The target was a glutaredoxin domain-containing protein from Pentapetalae, possibly one domain of a longer chain. The site combined its N-terminal loop and the helix that follows with a second helix and neighbouring loop and strand residues. The binder was a nanobody, numbered here sequentially along its chain. All structures and binding effects are computed estimates that only experiment could confirm.

Target sequence: MQTPTPTKVHELVAENTVIVFGQRGCCMCYVMKLLLLGLGVNPAIFGLDDGDVEDVSNELLKISGESSVELPVVFVGGKLFGGLERLMAMHITGELVPILKEAKALWL

Starting nanobody: QVQLQESGGGLVQAGGSLRLSCAASGSTVSDYASTWYRQAPGKQREWVATMNRGGRVIYASSVEGRFTLSRDNAKNTVYLQMNSLKPEDTAVYYCNLSDKYDDYWGQGTQVTVSS

The two are predicted to dock like this:
Amino acid sequence: MQTPTPTKVHELVAENTVIVFGQRGCCMCYVMKLLLLGLGVNPAIFGLDDGDVEDVSNELLKISGESSVELPVVFVGGKLFGGLERLMAMHITGELVPILKEAKALWL
Amino acid sequence: QVQLQESGGGLVQAGGSLRLSCAASGSTVSDYASTWYRQAPGKQREWVATMNRGGRVIYASSVEGRFTLSRDNAKNTVYLQMNSLKPEDTAVYYCNLSDKYDDYWGQGTQVTVSS
């Protein structure tokens, strides 16, 4: 009987041009999704259960090279972009859309 | 029966380069996510780099800029080009092909970087 392989964080980041990691039920993840949808980007959402937070966060740090990570965060084109505050700030300054286009999350 | 054969490991001085190969039989490498892991003595296995089926590559921050993961579909082989090697890169390197149901591993190839 064949069972699915365990989900690997680096494969999720590689497969999804824009992906949000956050605790399951996180309302900030929903706000990030709405902002991105408004720009024409439908991000993947990976909701963590409490038991997975430490392990997934450690894997995310290996990808980003940062010393710590506060969920929720978004990865764009395989790179850590930041949390909701960063996403909103870069949108307001007009810097977010060019970043999404460079990562090929937007084609217009 | 899927088999993965790693090769290209060895002893090299710091600053040097090696190219690891992972030749697959019994499967097509482009049907899977292709990943290299490494394990140094006394440490947990560490993710190094992953290529998705479409060819997008992501790297662990510790190797980005120095290592390049590539694929040759005609030879059914995945490569890890390792440049600017450091003693910290010393480990057994393992090739992995995975998807939803399959998770295939090679036997590993030793890389030793002397200072």
């Amino acid at each position: 009987m064949q069972t699915p392989t365990p989900t690997k964080v680096h494969e999720l980041v590689a497969e999804n041009t824009v992906i949000v990691f956050g605790q399951r039920g996180c309302c900030m993840c929903y706000v990030m999704k709405l902002l991105l949808l408004g720009l024409g980007v439908n991000p993947a959402i990976f909701g963590l259960d409490d038991g997975d937070v430490e392990d997934v966060s450690n894997e995310l740090l290996k990808i980003s090279g940062e010393s710590s990570v506060e969920l929720p965060v978004v990865f764009v084109g395989g790179k850590l972009f930041g949390g909701l505050e960063r996403l909103m700030a870069m949108h307001i300054t007009g810097e977010l859309v060019p970043i999404l286009k460079e990562a090929k999350a937007l084609w217009l | 029966q899927v088999q993965l054969q790693e090769s290209g490991g060895g002893l090299v001085q710091a600053g040097g380069s090696l190219r690891l190969s992972c030749a697959a039989s019994g499967s097509t490498v482009s049907d899977y996510a292709s990943t290299w892991y490494r394990q140094a003595p006394g440490k947990q296995r560490e993710w190094v780099a992953t290529m998705n089926r479409g060819g997008r590559v992501i790297y662990a921050s510790s190797v980005e800029g120095r290592f390049t993961l590539s694929r040759d579909n005609a030879k059914n082989t995945v490569y890890l080009q390792m440049n600017s090697l450091k003693p910290e890169d010393t480990a057994v390197y393992y090739c992995n092909l995975s998807d939803k149901y399959d998770d295939y591993w090679g036997q590993g190839t030793q890389v030793t970087v002397s200072s």

In the starting model, the binder's CDR3 ran along target Q2 to K8, and its CDR2 covered target H10 to T17. Framework residues met target H10, K62, I63 and K79.

The first variant, N96->H with D99->Y in the binder, was a large predicted loss. N96 had hydrogen-bonded to target K8, and the backbone of D99 to target T5. The new complex could not be modelled reliably, and either larger ring might have disturbed CDR3.

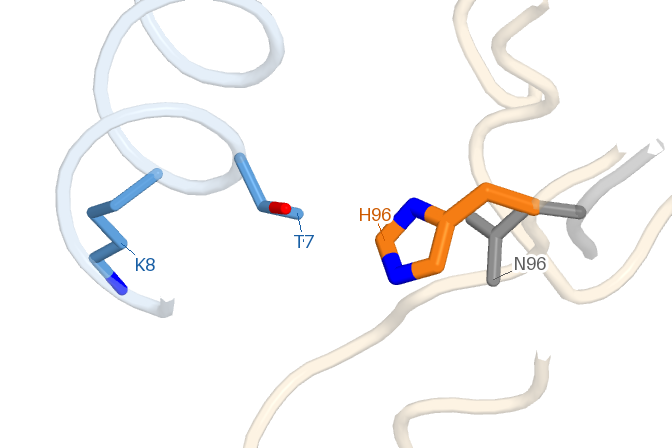
N96->H near target T7 and K8, with the old side chain gray, the new one orange and target residues blue. Here and below, any dashes link polar atoms that lie close in one sampled model; the text counts only contacts that most of the models share.

N52->R alone made the binder far less likely to bind, by the model. N52 had rested against target A14 and E15 and hydrogen-bonded to the A14 backbone. No dependable placement emerged for arginine, which was probably too long for this spot despite the acidic E15 nearby.

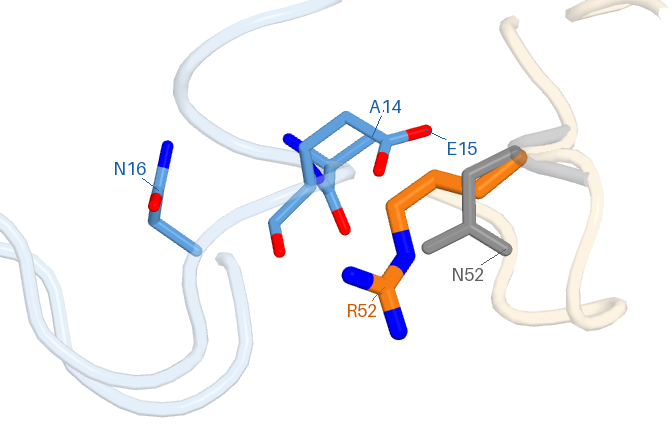
N52->R laid onto the earlier design's pose, beside target A14, E15 and N16.

Pairing I58->W with Y101->H was predicted to be very damaging. I58 had lain across target H10, V13 and A14, and Y101 against target Q2 and P4. The binding mode became uncertain; crowding by tryptophan and reduced coverage by histidine were both possible causes.

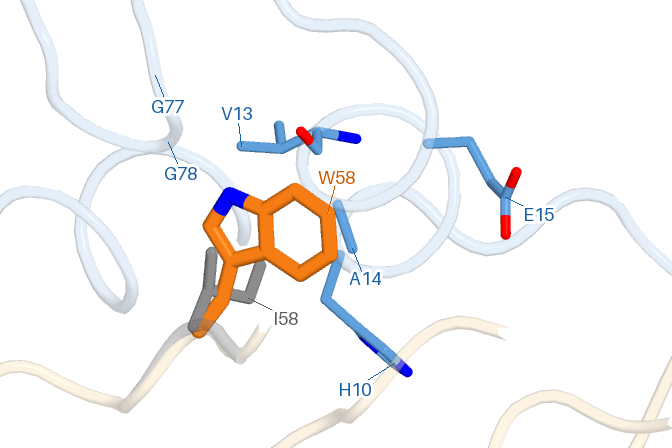
I58->W laid onto the earlier design's pose, near target H10, V13, A14 and G78.

Y59->N was predicted to be tolerated, with no real gain, and the start remained the running best. Tyrosine had only grazed target I63, and asparagine brushed K62 and I63, so the ring apparently contributed little.

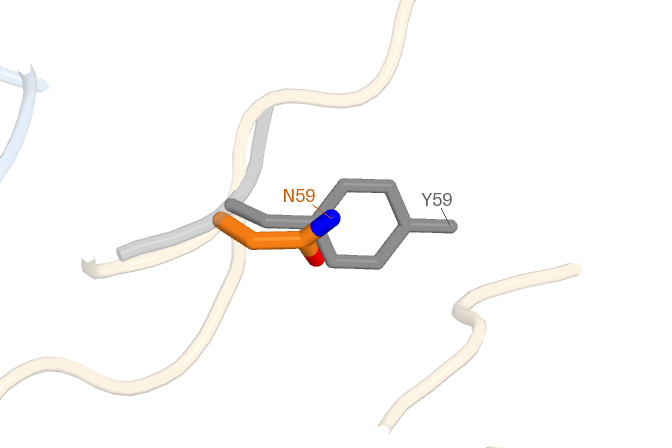
Y59->N, with no target residue close enough to be drawn.

With R56->H, the binder suffered a large predicted loss. Arginine had hydrogen-bonded to target T17 and the backbone of target A14. The variant could not be placed with confidence, suggesting that histidine lacked the reach to bridge them.

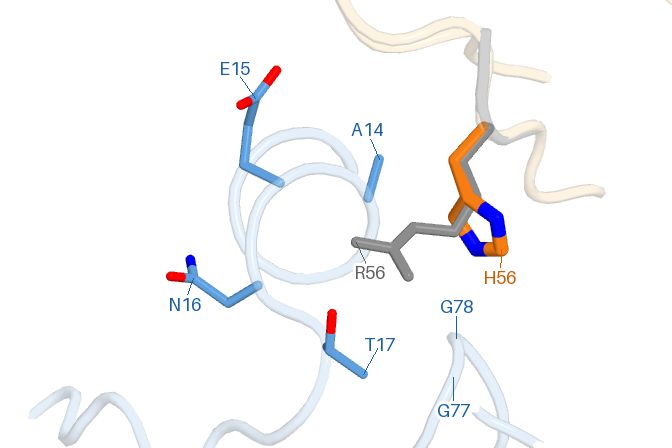
R56->H laid onto the earlier design's pose, near target A14, T17 and G77.

I58->G with K100->L gave a much poorer predicted binder. Glycine removed the side chain that had covered target H10, V13 and A14, while K100 had bonded to target T5 through its backbone, which leucine could in principle also do. Lost hydrophobic contact was a plausible cause, but no trustworthy structure was available to check.

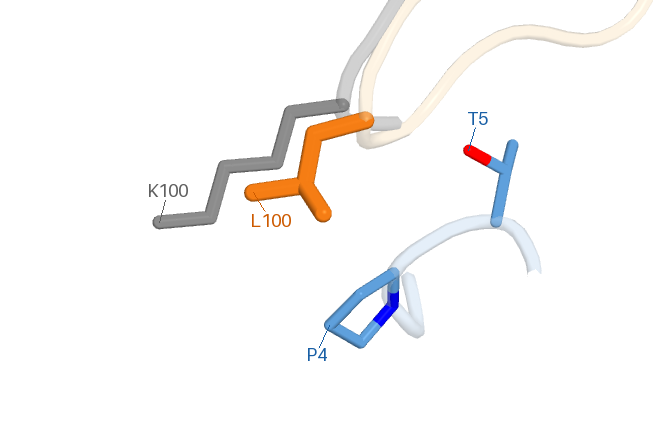
K100->L laid onto the earlier design's pose, beside target P4 and T5.

T50->H and I58->L together were predicted to be highly damaging. Both original residues had touched target H10, and the new arrangement was unresolved. A bulkier ring or a differently branched side chain may have spoiled the fit around that histidine.

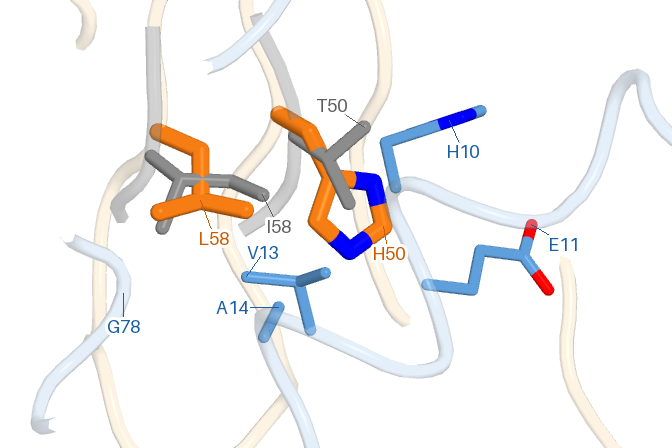
I58->L and T50->H near target H10, E11, V13 and A14.

The variant carrying A33->V and D103->E was a predicted gain and became the running best. Valine kept alanine's contact with target E11 and also reached E15. Glutamate preserved the salt bridge to target K8 but gave up contact with T5, and binder R56 newly touched target G77. Fuller coverage of the helix may have helped, though neither change was tested alone.

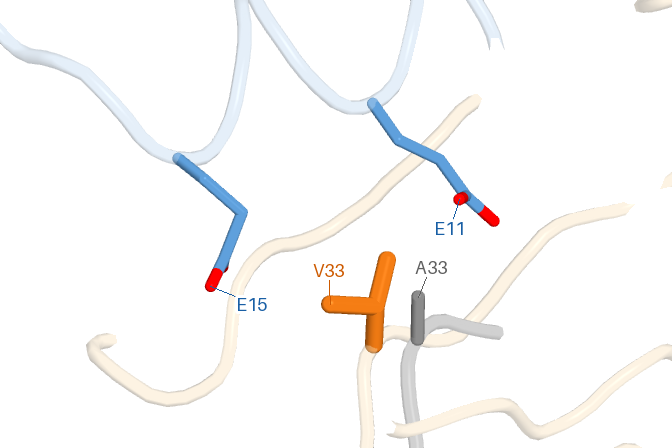
A33->V beside target E11 and E15.

Combining T35->I with S98->A left the binder much less likely to bind, by the model. T35 had only skimmed target H10 and E11, whereas S98 had hydrogen-bonded to E11. The complex was too uncertain to read, but alanine could not supply that bond, and isoleucine may have crowded the acid.

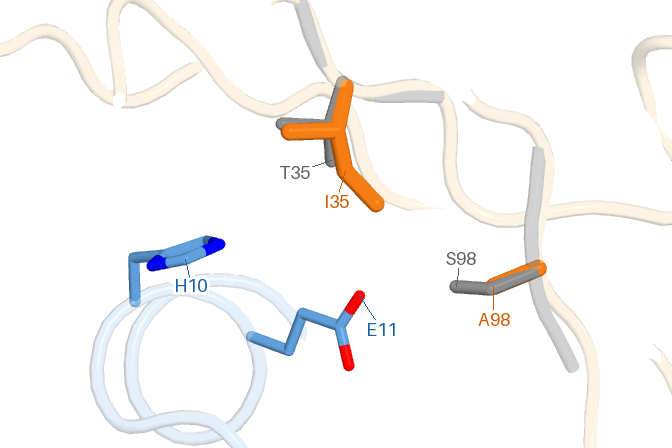
S98->A and T35->I laid onto the earlier design's pose, near target H10 and E11.

G54->H with S98->K produced a better predicted binder, and both were carried forward. Lysine replaced serine's hydrogen bond to target E11 with a salt bridge, lay against T5 and E11, and bonded to the P6 backbone. Binder Y101 also gained contact with target T3. Position 54 made no lasting contact before or after, so lysine's length and charge were the likelier explanation, although the two changes were not separated.

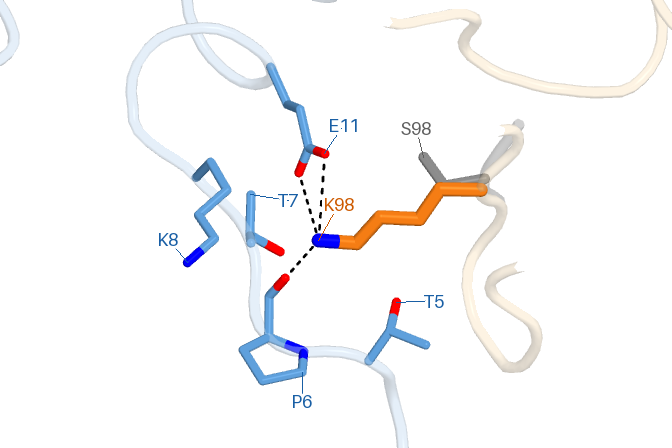
S98->K among target T5, P6, K8 and E11.

T28->I was predicted to be neutral and was not kept. Neither side chain at this CDR1 position engaged the target consistently.

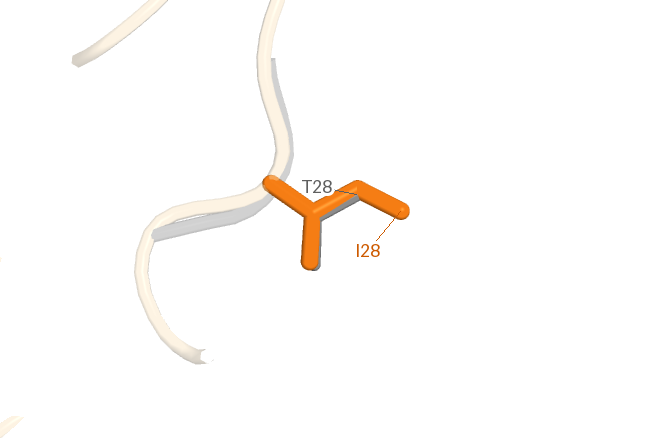
T28->I, with no target residue near enough to be shown.

For S34->T, predicted binding was essentially unchanged, and serine stayed. Neither residue held a contact with the target, so the extra methyl group apparently had nothing there to meet.

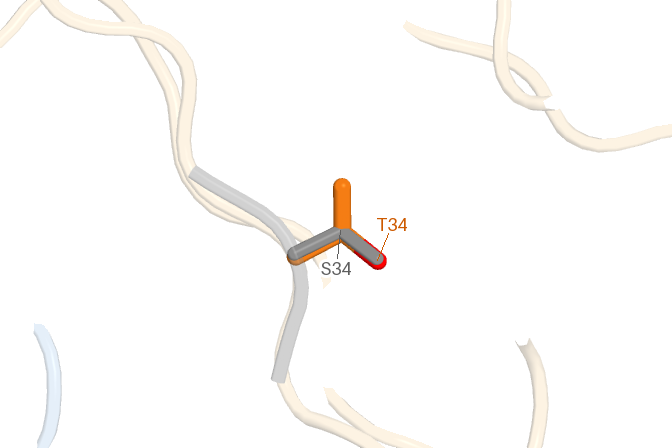
S34->T, with no target residue within drawing range.

R53->H with K100->E was a predicted loss. In the running best, R53 formed a salt bridge with target E15, which histidine reduced to a hydrogen bond. E100 kept the backbone bonds to target T5. The weaker pairing with E15 was the visible difference, though the charge reversal at 100 may also have counted.

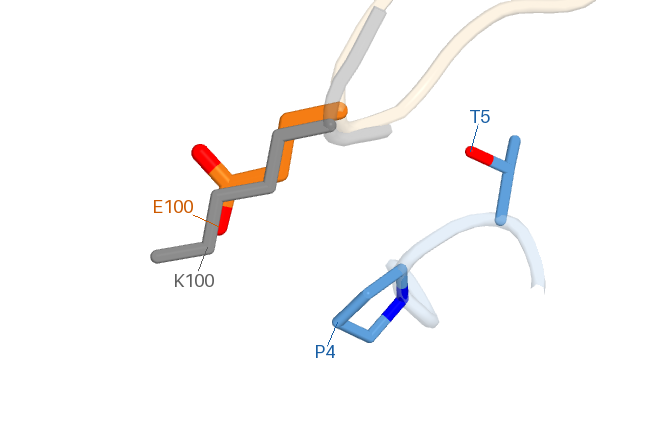
K100->E beside target P4 and T5.

The model rated T50->D with Y101->M a far poorer binder. T50 had sat against target H10, and Y101 along target Q2, T3 and P4. No credible complex was obtained. An acid near target E11 could have been repelled, and methionine lacked tyrosine's flat face.

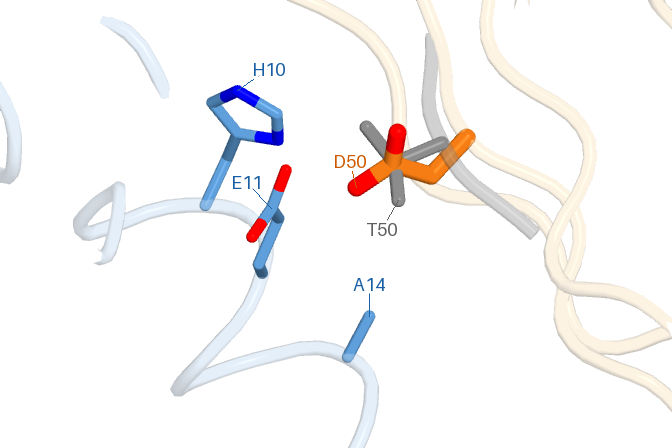
T50->D near target H10, E11 and A14.

T50->S and Y101->R brought a large predicted loss. Serine, without threonine's methyl group, hardly met target H10, and arginine only brushed Q2 and P4. Binder N52 lost contact with target E15, and binder K98 and D99 with target T5, suggesting that the interface had loosened well beyond the changed residues.

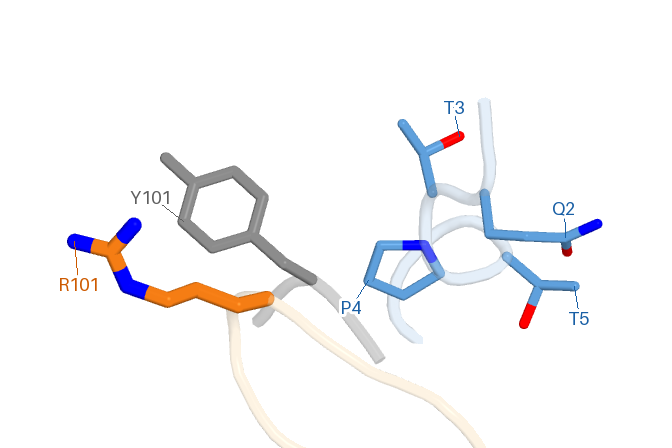
Y101->R near target Q2, T3, P4 and T5.

Changing K100->Y and Y101->D was predicted to be severely damaging. Neither new residue stayed on the target, so the backbone bonds from 100 to target T5 and the ring contact with target Q2 to P4 disappeared. Binder K98 and D99 also let go of T5, and binder T50 of H10. A tyrosine one position earlier apparently could not stand in for Y101.

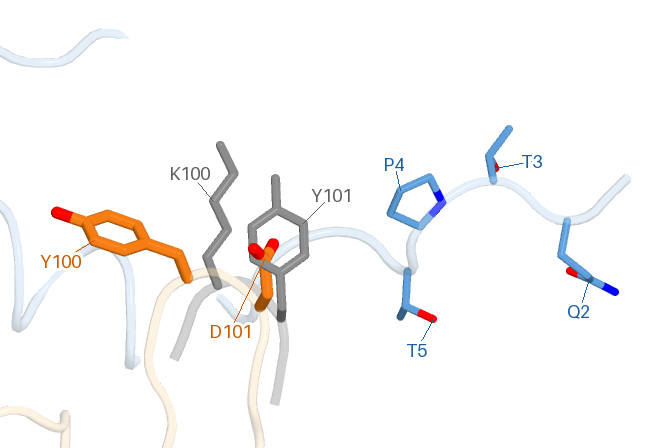
Y101->D and K100->Y near target Q2, T3, P4 and T5.

With I58->S and K100->L, binding was far less likely, by the model. I58 had covered target H10, V13, A14 and G78, a patch that small, polar serine would probably fill poorly, and K100 had held target T5 by its backbone. The complex was again ill-defined, and leucine's share of the loss remained unknown.

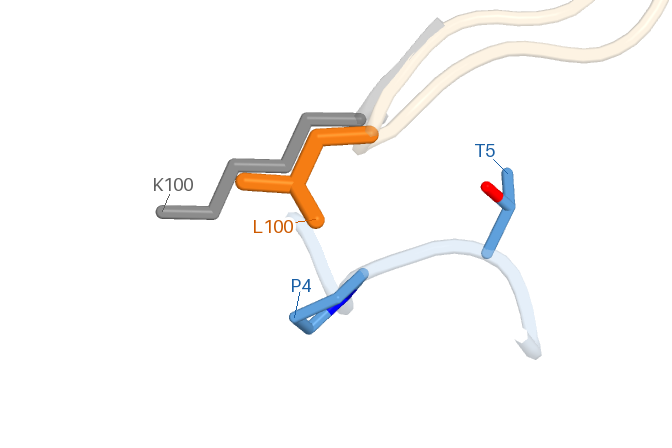
K100->L laid onto the earlier design's pose, next to target P4 and T5.

The single change N52->A was predicted to be advantageous and gave a new running best. Alanine gave up asparagine's hydrogen bond to the target A14 backbone but still touched A14 and E15. Binder H54 now bonded to that backbone, the backbone of binder R53 bonded to target E15, and binder W47 reached target K62. The smaller residue probably let CDR2 settle closer, which also fitted the earlier result with arginine.

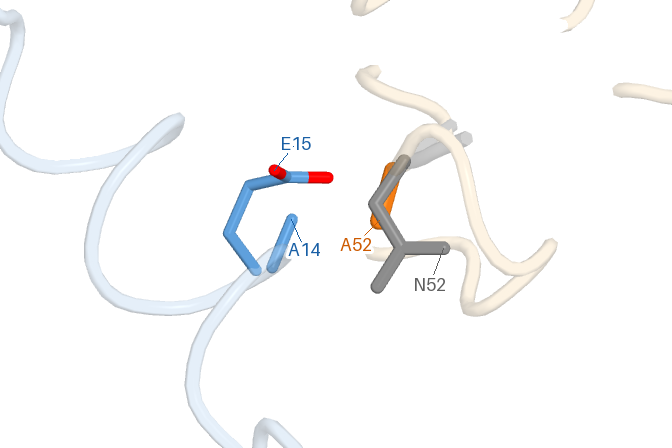
N52->A beside target A14 and E15.

V33->I with D99->E was predicted to be tolerated without benefit, and neither was retained. Valine had by then touched only target E15, and isoleucine added E11, while glutamate kept the backbone bond to target T5. The contacts did not explain why the extra coverage brought no gain.

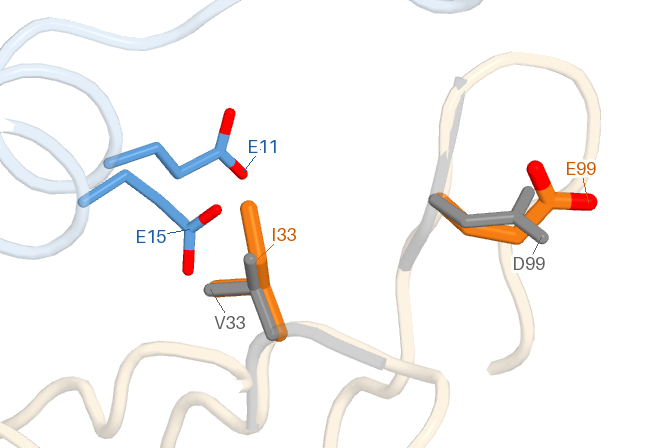
V33->I and D99->E, with target E11 and E15 shown.

The best design overall carried A33->V, N52->A, G54->H, S98->K and D103->E. It was a far better predicted binder than the start, with a confidently modelled interface.

Final nanobody: QVQLQESGGGLVQAGGSLRLSCAASGSTVSDYVSTWYRQAPGKQREWVATMARHGRVIYASSVEGRFTLSRDNAKNTVYLQMNSLKPEDTAVYYCNLKDKYDEYWGQGTQVTVSS

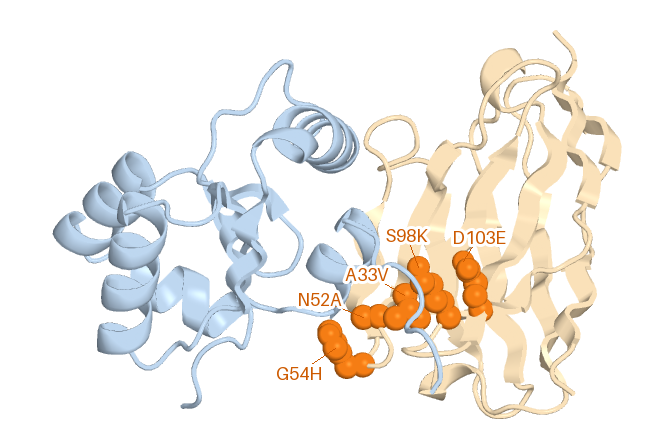
The final complex, with the target pale blue, the binder pale orange and side chains that differ from the start as orange spheres.

On this target, the predictions favored close coverage of the first helix and positive charge facing its acids: binder K98 at target E11 and binder R53 at target E15. They favored small alanine at binder position 52, valine or isoleucine at 33, and a long arginine at 56 to reach target A14 and T17. Binder H54 added bonds to the target backbone at A14 and E15.

Around target H10, the modelled interface rested on binder Y37, W47, T50 and I58, while binder S61 and E64 held target K62 and K79. Along the target's N-terminal loop, it relied on the backbone of binder residues 99 and 100 at T5 and the ring of Y101 on Q2 to P4. Every variant replacing T50, I58, K100 or Y101 was a predicted loss, though always with a second change, so keeping them is the cautious choice. The predictions argued most directly against a long side chain like arginine at 52 or a shorter one like histidine at 56, and showed no benefit from the changes tried at 28, 34 and 59.